Scientist: The target is a phytocyanin domain-containing protein from Dendrobium: MAQQRLWVALLVILLLKSKPTESNHYVVGDNEGWTYGVSSWPKGKVFYHNNVLVCMYEAVFNYQAGFHNVVRVNRHEYETCQPNPNSKTYDSGHDELRLKRGMNYFICSVPGHCHDGGMNISINAL

The starting binder is this nanobody: EVQLVESGGGLVRAGGSLRLSCAASLRTVTYEILNMGWFRQDPGKEREFVAAILAADDYTSYPDSVKGRFTISKDNARNAVYLQMNNLKPEDTAVYYCAVELRRANSKRAKDYWGQGTQVTVSS

In silico complex, binder last:
Amino acid sequence: MAQQRLWVALLVILLLKSKPTESNHYVVGDNEGWTYGVSSWPKGKVFYHNNVLVCMYEAVFNYQAGFHNVVRVNRHEYETCQPNPNSKTYDSGHDELRLKRGMNYFICSVPGHCHDGGMNISINAL
Amino acid sequence: EVQLVESGGGLVRAGGSLRLSCAASLRTVTYEILNMGWFRQDPGKEREFVAAILAADDYTSYPDSVKGRFTISKDNARNAVYLQMNNLKPEDTAVYYCAVELRRANSKRAKDYWGQGTQVTVSS
């Protein structure tokens, strides 16, 4: 009785002391950025989804504007390297995209970059 | 070792033309050039994209500020990239940098390499 109530009270105190949401960035490709051959970059990493009540998690794409772009795609578009024509294309050279729970797919749609250049990544965000 | 050398800058009156050249000096045949481009920068400002061309085909990209006035071209045999600048305006005054994205033959990742820049000054 007393030990269970203490445990419950400690749990409540921990929940009430939660920190404000922080912005956390996964820099795609690390120091080399969003470039050819980045497709293996996610291997062995753990990713979390964006939750505004807990933590903000974004993928960051750094590249030379004009050399590449970023398109969020679905699984089929990712596997075929064929983005929907109506998809938003990010081309600023520094793009920050929030991670959704589950699979997130990103490609570069510049000709040849996805299919031949390995500029496609898939991220499973927990 | 990769070195990029720009040339062709100078002083020109508004409405005039200049042609910039950039040659990549590659000491070995172990590099593959993937992207080539031109960027420009005023002192104290961020670099601005001007033109890009793929090495593997003729795909080119330009911002609206230079479309129709500037043309990028390449010579893959010489590892060279060129920028033809027509109808120049005072706003085009900047240091112009050539950049290449290239990959070693034994690597999947590419890196960007930059020249030292060439001054273009457009007078009224």

Where do they meet?

Colleague: Mostly on target loops. Target Phe67 lies against binder Asn35, Phe39, Ala52 and Glu101. CDR1 and CDR3 meet target Tyr36, CDR2 covers target Val110 and Pro111, and CDR3 makes polar contacts with target Glu32, Thr35, Gln64 and His68. Numbering is sequential along each chain, with no antibody scheme. All structures and binding effects here are predictions, not experimental findings.

Scientist: Does L34I/S61T weaken binding?

Colleague: No, it is predicted to strengthen it. Binder Ile34 rests on target Tyr36 as leucine did, and Thr61, like serine, only grazes target Gly66. Binder Asn35 gains a hydrogen bond to the target's Phe67 backbone, while Glu101 leaves target Tyr36. That bond may explain the gain, though neither swap is isolated. This variant becomes the parent, the design that subsequent swaps build on.

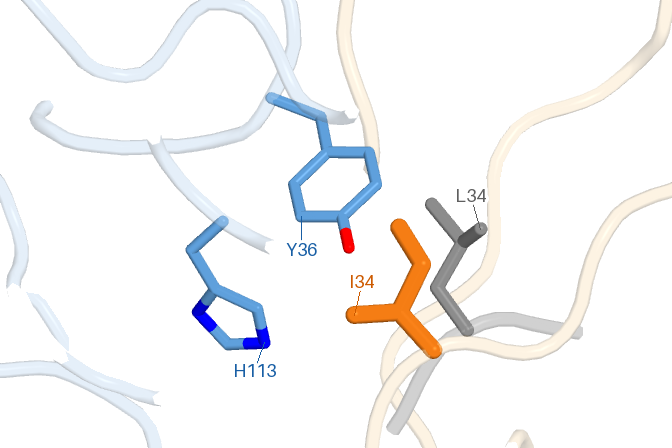
L34I beside target Tyr36 and His113, with the old side chain gray, the new one orange and target residues blue. Here and below, any dashes link polar atoms that lie close in one sampled model; the discussion ignores those that don't recur across predictions.

Scientist: How does E32R/I34L stack up against the parent?

Colleague: Far behind in predicted binding. The binder's own Glu32 brushes target Tyr36, whereas arginine finds no steady partner. Leu34 keeps its contact with that ring, and binder Asn35 and Glu101 add others, so the contacts don't explain the drop.

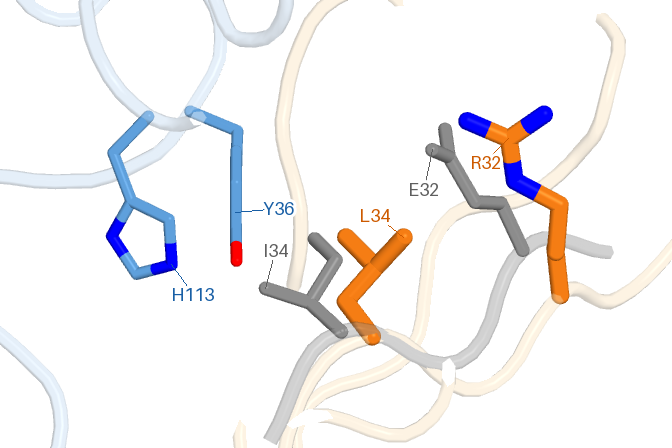
I34L and E32R near target Tyr36 and His113.

Scientist: Does N35F/D57A/K108H/A110L compromise recognition of the target?

Colleague: Yes, severely, with no reliable bound arrangement predicted. In the parent, three of these residues only skim the target, but Asn35 hydrogen-bonds to its Phe67 backbone. Phenylalanine is bulkier and cannot make that bond, so it is a plausible culprit.

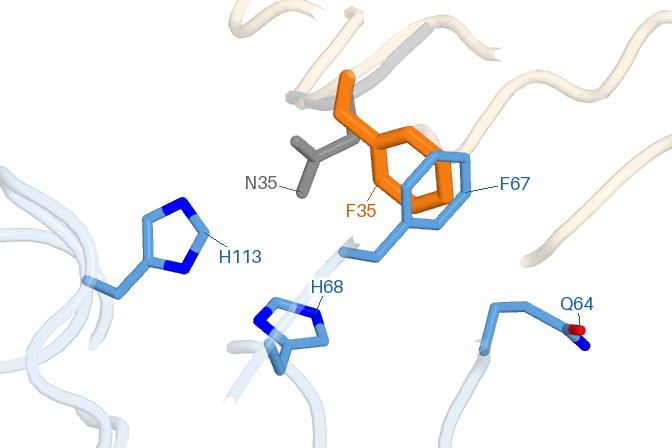
N35F overlaid on the parent's pose, near target Phe67 and His68.

Scientist: Your verdict on R103L: a help, a hindrance or neither?

Colleague: Neither, really, by prediction. Binder Arg103 leans on target Tyr36, while leucine makes no lasting contact, suggesting that this contact contributes little. The parent stays.

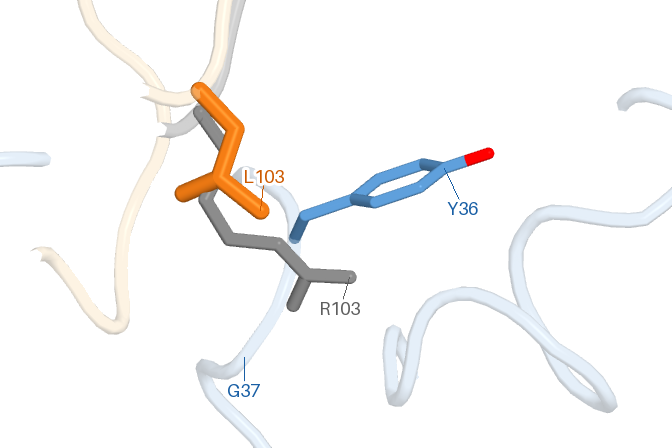
R103L near target Tyr36 and Gly37.

Scientist: Does T61Q/R103L weaken binding?

Colleague: No, predicted binding looks unaffected. Leu103 again lets go of target Tyr36. The longer Gln61 grazes target Val110 as well as Gly66, and binder Ala52 gains contact with that glycine. These shifts bring no clear benefit, so neither swap is kept.

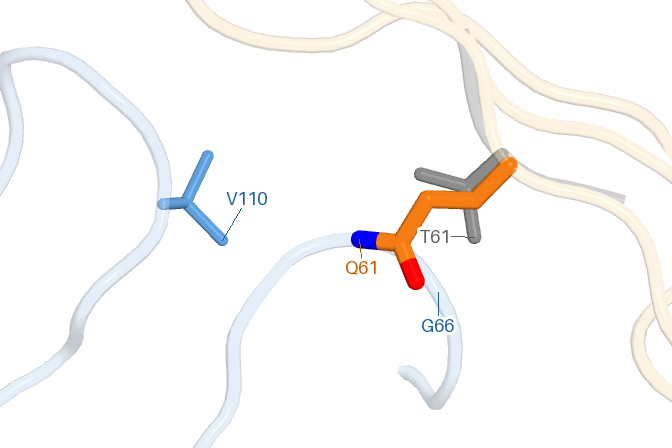
T61Q near target Gly66 and Val110.

Scientist: How does N35I/A52I compare with the parent?

Colleague: Far behind, with no convincing complex predicted. Both original residues sit against target Phe67. Isoleucine cannot supply Asn35's hydrogen bond and needs more room than Ala52, so lost bonding, crowding or both may be responsible.

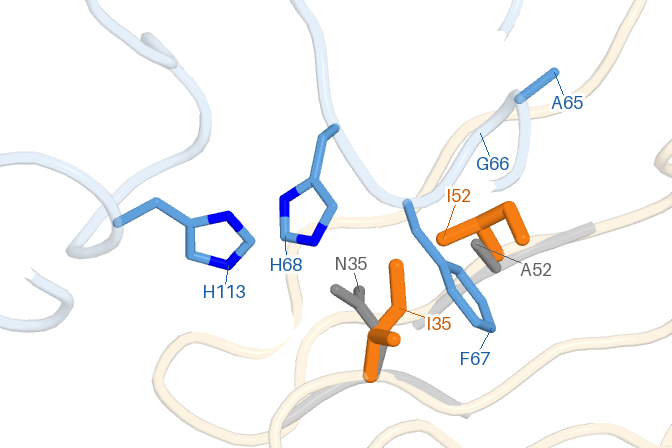
N35I and A52I overlaid on the parent's pose, around target Gly66, Phe67 and His68.

Scientist: Does recognition suffer with I34L/A52L/Y59M/V100L?

Colleague: Yes, badly: the prediction cannot place the binder with confidence. In the parent, Ala52 meets target Phe67, Val100 brushes it, and Tyr59 covers target Val110 and Pro111. Two larger side chains may crowd the phenylalanine, and methionine lacks the flat ring that suits stacking on proline.

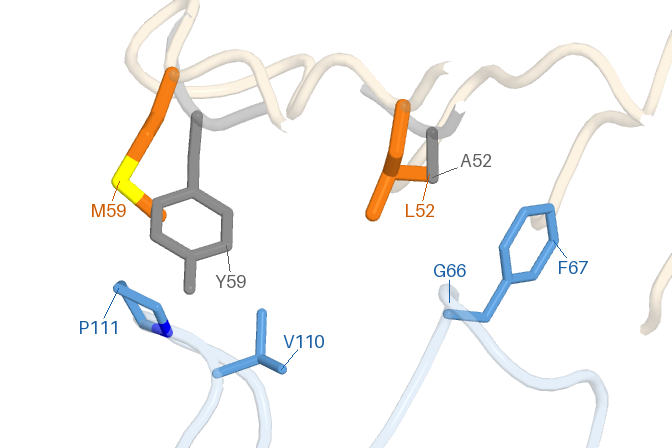
A52L and Y59M near target Phe67, Val110 and Pro111.

Scientist: Is D57K/E101V a help or a hindrance?

Colleague: A major predicted hindrance, leaving no dependable pose. Binder Glu101 hydrogen-bonds to target Thr35 and His68, which valine's side chain cannot do. Asp57 only brushes target Pro111, although its charge reversal could contribute too.

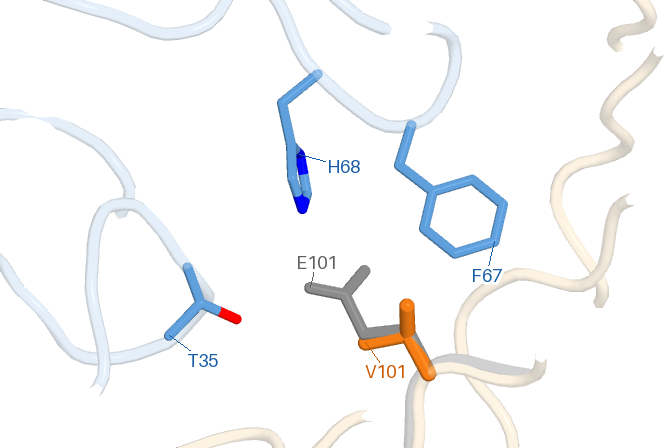
E101V overlaid on the parent's pose, near target Thr35, Phe67 and His68.

Scientist: Does R109Q weaken binding?

Colleague: Yes, greatly, in the prediction, and no credible complex remains. Binder Arg109 forms a salt bridge with target Glu32 and hydrogen-bonds to the backbone of target Gly29 and Gly37. Glutamine is shorter and neutral, so it probably cannot sustain that network.

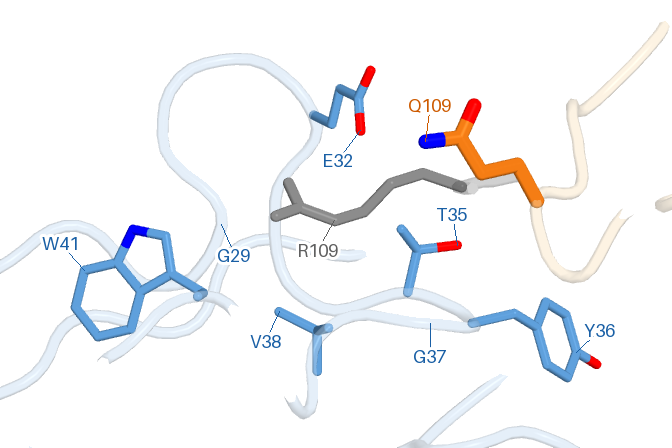
R109Q near target Gly29, Glu32 and Gly37.

Scientist: How does A56V/R103L/K108G/D112I stack up?

Colleague: Ahead of the parent in predicted binding. Binder Asp112 hydrogen-bonds to target Gln64; isoleucine gives up that bond but lies against both Gln64 and Phe67, and binder Ala99 now reaches that ring too. Better burial of the ring may be the reason, though the four swaps share the credit. Leu103 touches target Tyr36 here, while Val56 and Gly108 have no steady partners. This is the new parent.

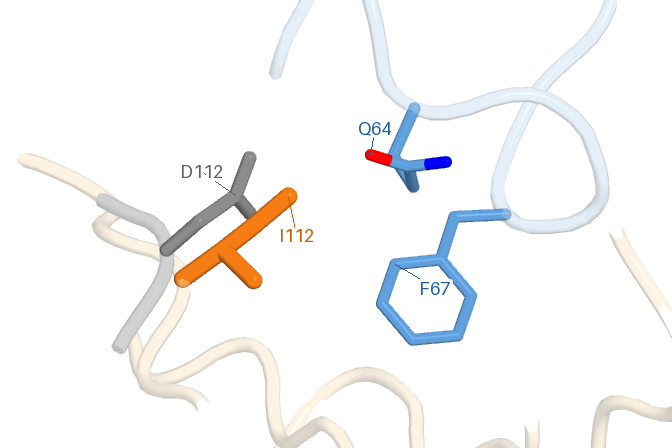
D112I near target Gln64 and Phe67.

Scientist: Does N35V/A52I compromise recognition?

Colleague: Yes, heavily, with no trustworthy pose predicted. Valine removes the binder's Asn35 hydrogen bond to target Phe67, and isoleucine probably overfills the space alanine occupies beside that residue.

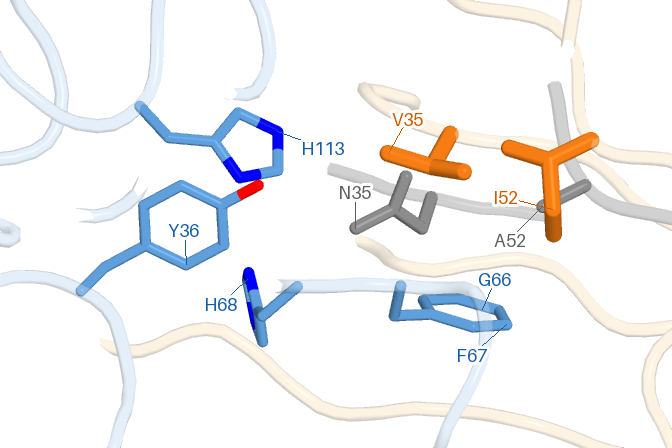
N35V and A52I near target Gly66, Phe67 and His68.

Scientist: What is your verdict on I34L/N35G/K111Y/I112Y?

Colleague: A large predicted hindrance. Binder Gly35 loses the hydrogen bond and most contact with target Phe67, and binder Ala99 leaves that ring. Tyr112 still meets target Gln64 and Phe67, while Tyr111 stays unengaged. CDR2 gains some contacts, apparently too little to compensate.

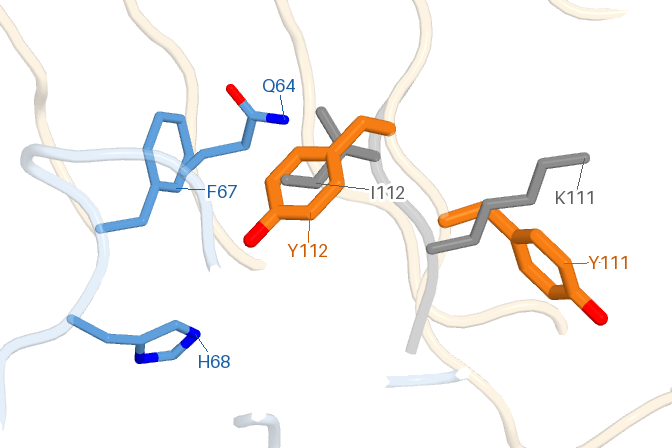
I112Y and K111Y with target Gln64, Phe67 and His68.

Scientist: Does L54I/A99I/E101W/R109Y weaken binding?

Colleague: Yes, predicted binding falls sharply, and the pose becomes uncertain. The binder loses both the Glu101 carboxylate that bonds to target Thr35 and His68 and the Arg109 charge that pairs with target Glu32. Ile99 may also crowd target Phe67, so there are several possible causes.

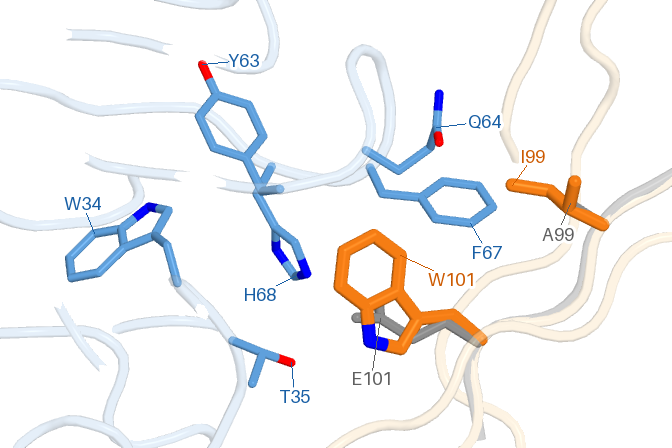
E101W and A99I overlaid on the parent's pose, near target Thr35, Phe67 and His68.

Scientist: Where does N35V/R109G stand against the parent?

Colleague: Behind it, as computed. Binder Val35 still touches target Phe67 but loses the hydrogen bond, and Gly109 only grazes target Glu32, without a salt bridge. Both losses plausibly matter, though the contacts don't explain why this setback is milder than R109Q's on the earlier parent.

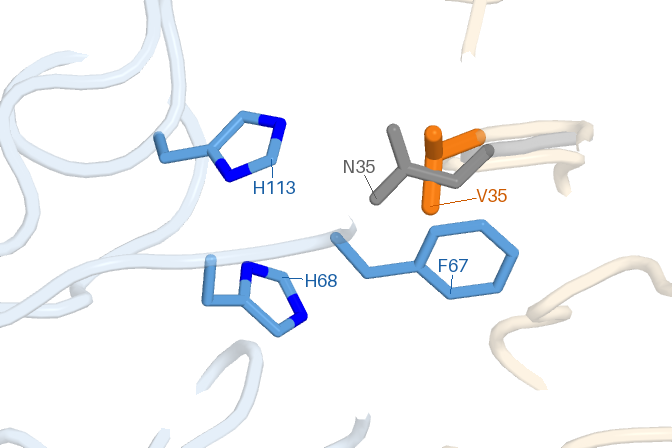
N35V near target Phe67, His68 and His113.

Scientist: Does M36L/A52H/Y59I/E101Y compromise recognition?

Colleague: Yes, drastically, and the prediction settles on no clear complex. Histidine adds bulk where binder Ala52 meets target Phe67, isoleucine removes the ring resting on target Pro111, and tyrosine replaces the carboxylate bonded to target Thr35 and His68. Any of these could hurt; binder Met36 has little contact to lose.

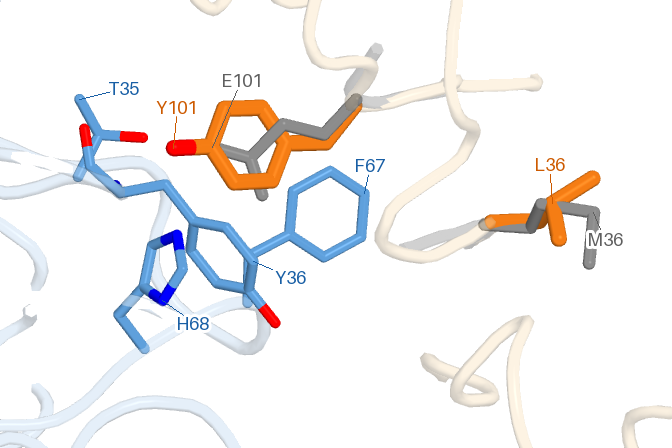
E101Y and M36L overlaid on the parent's pose, near target Thr35, Phe67 and His68.

Scientist: Is L54A a help, a hindrance or neither?

Colleague: A predicted help. Binder Leu54 presses on target Val110, Pro111 and His113, whereas alanine just brushes Val110 and His113. However, binder Val56 now settles on target Pro111 and Gly112. The smaller side chain may let CDR2 sit more comfortably against that loop. This variant becomes the parent.

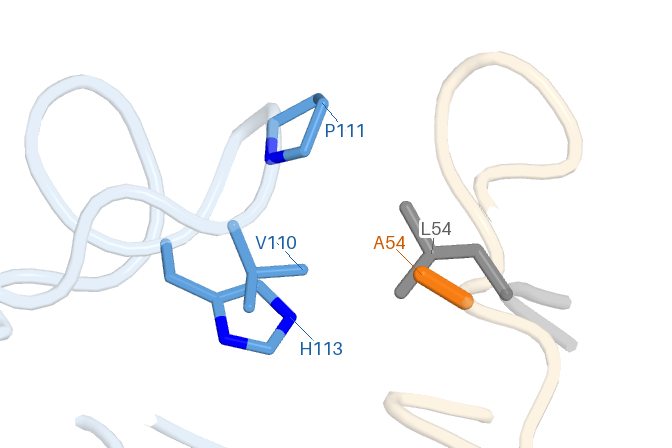
L54A near target Val110, Pro111 and His113.

Scientist: Does G37R/I112P weaken binding?

Colleague: Yes, it is predicted to be far weaker, with no reliable placement. Binder Gly37 skims target Phe67, where arginine probably has no room. Proline may also distort CDR3 while sacrificing isoleucine's contacts with target Gln64 and Phe67.

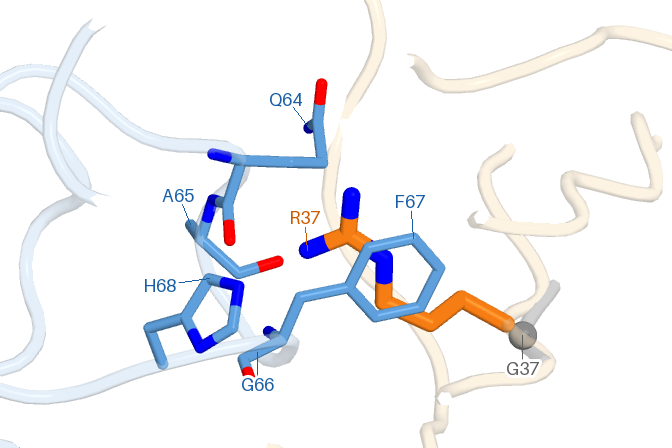
G37R overlaid on the parent's pose, near target Gln64 and Phe67.

Scientist: How does I34M/M36W/R109K/I112T compare?

Colleague: Far behind the parent in modelled binding. Binder Met34 keeps target Tyr36, Trp36 only grazes target Phe67, and Lys109 preserves the salt bridge. But Thr112 leaves target Gln64 and scarcely reaches Phe67, binder Ala99 loses that ring, and Glu101 hydrogen-bonds to target Tyr36 instead of Thr35. Looser packing around the phenylalanine may be part of the cause.

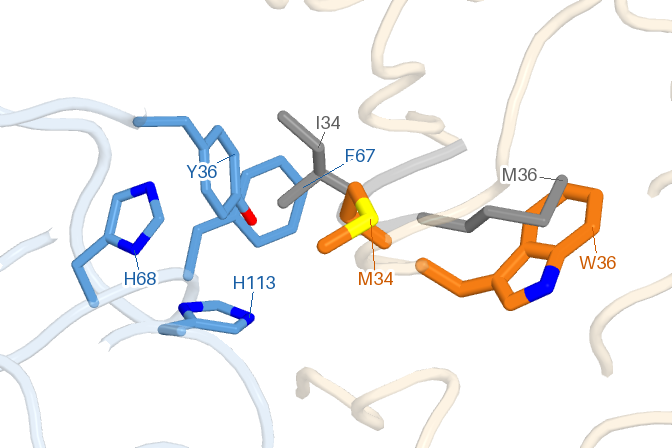
I34M and M36W near target Tyr36 and Phe67.

Scientist: Which design is best overall?

Colleague: The one carrying L34I/L54A/A56V/S61T/R103L/K108G/D112I. It is predicted to bind far better than the start, with moderate confidence in its interface. Its sequence is: EVQLVESGGGLVRAGGSLRLSCAASLRTVTYEIINMGWFRQDPGKEREFVAAIAAVDDYTTYPDSVKGRFTISKDNARNAVYLQMNNLKPEDTAVYYCAVELLRANSGRAKIYWGQGTQVTVSS

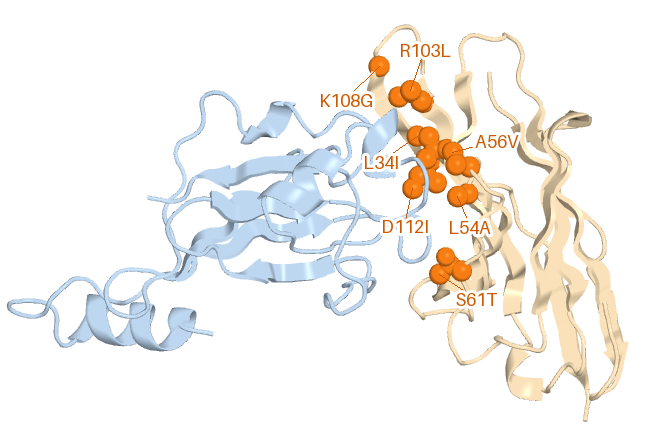
The whole final complex, with the target pale blue, the binder pale orange and side chains that differ from the start as orange spheres.

Scientist: So what does this target want from a binder?

Colleague: The predictions favor a snug, mostly nonpolar enclosure for target Phe67, built from binder Phe39, small Ala52 and Ala99, and hydrophobic Ile112. They also favor three polar anchors: Asn35 for the target's Phe67 backbone, Glu101 for target Thr35 and His68, and Arg109 for target Glu32. Of those, only Arg109 is isolated by a single swap.

At the edges, the favored design puts Ile34 and Leu103 on target Tyr36, and pairs a small residue at binder position 54 with Val56 and Tyr59 on the target's Pro111 loop. The predictions argue against removing the polar anchors or adding bulk at binder positions 37, 52 and 99, although the evidence on bulk comes entirely from combined swaps.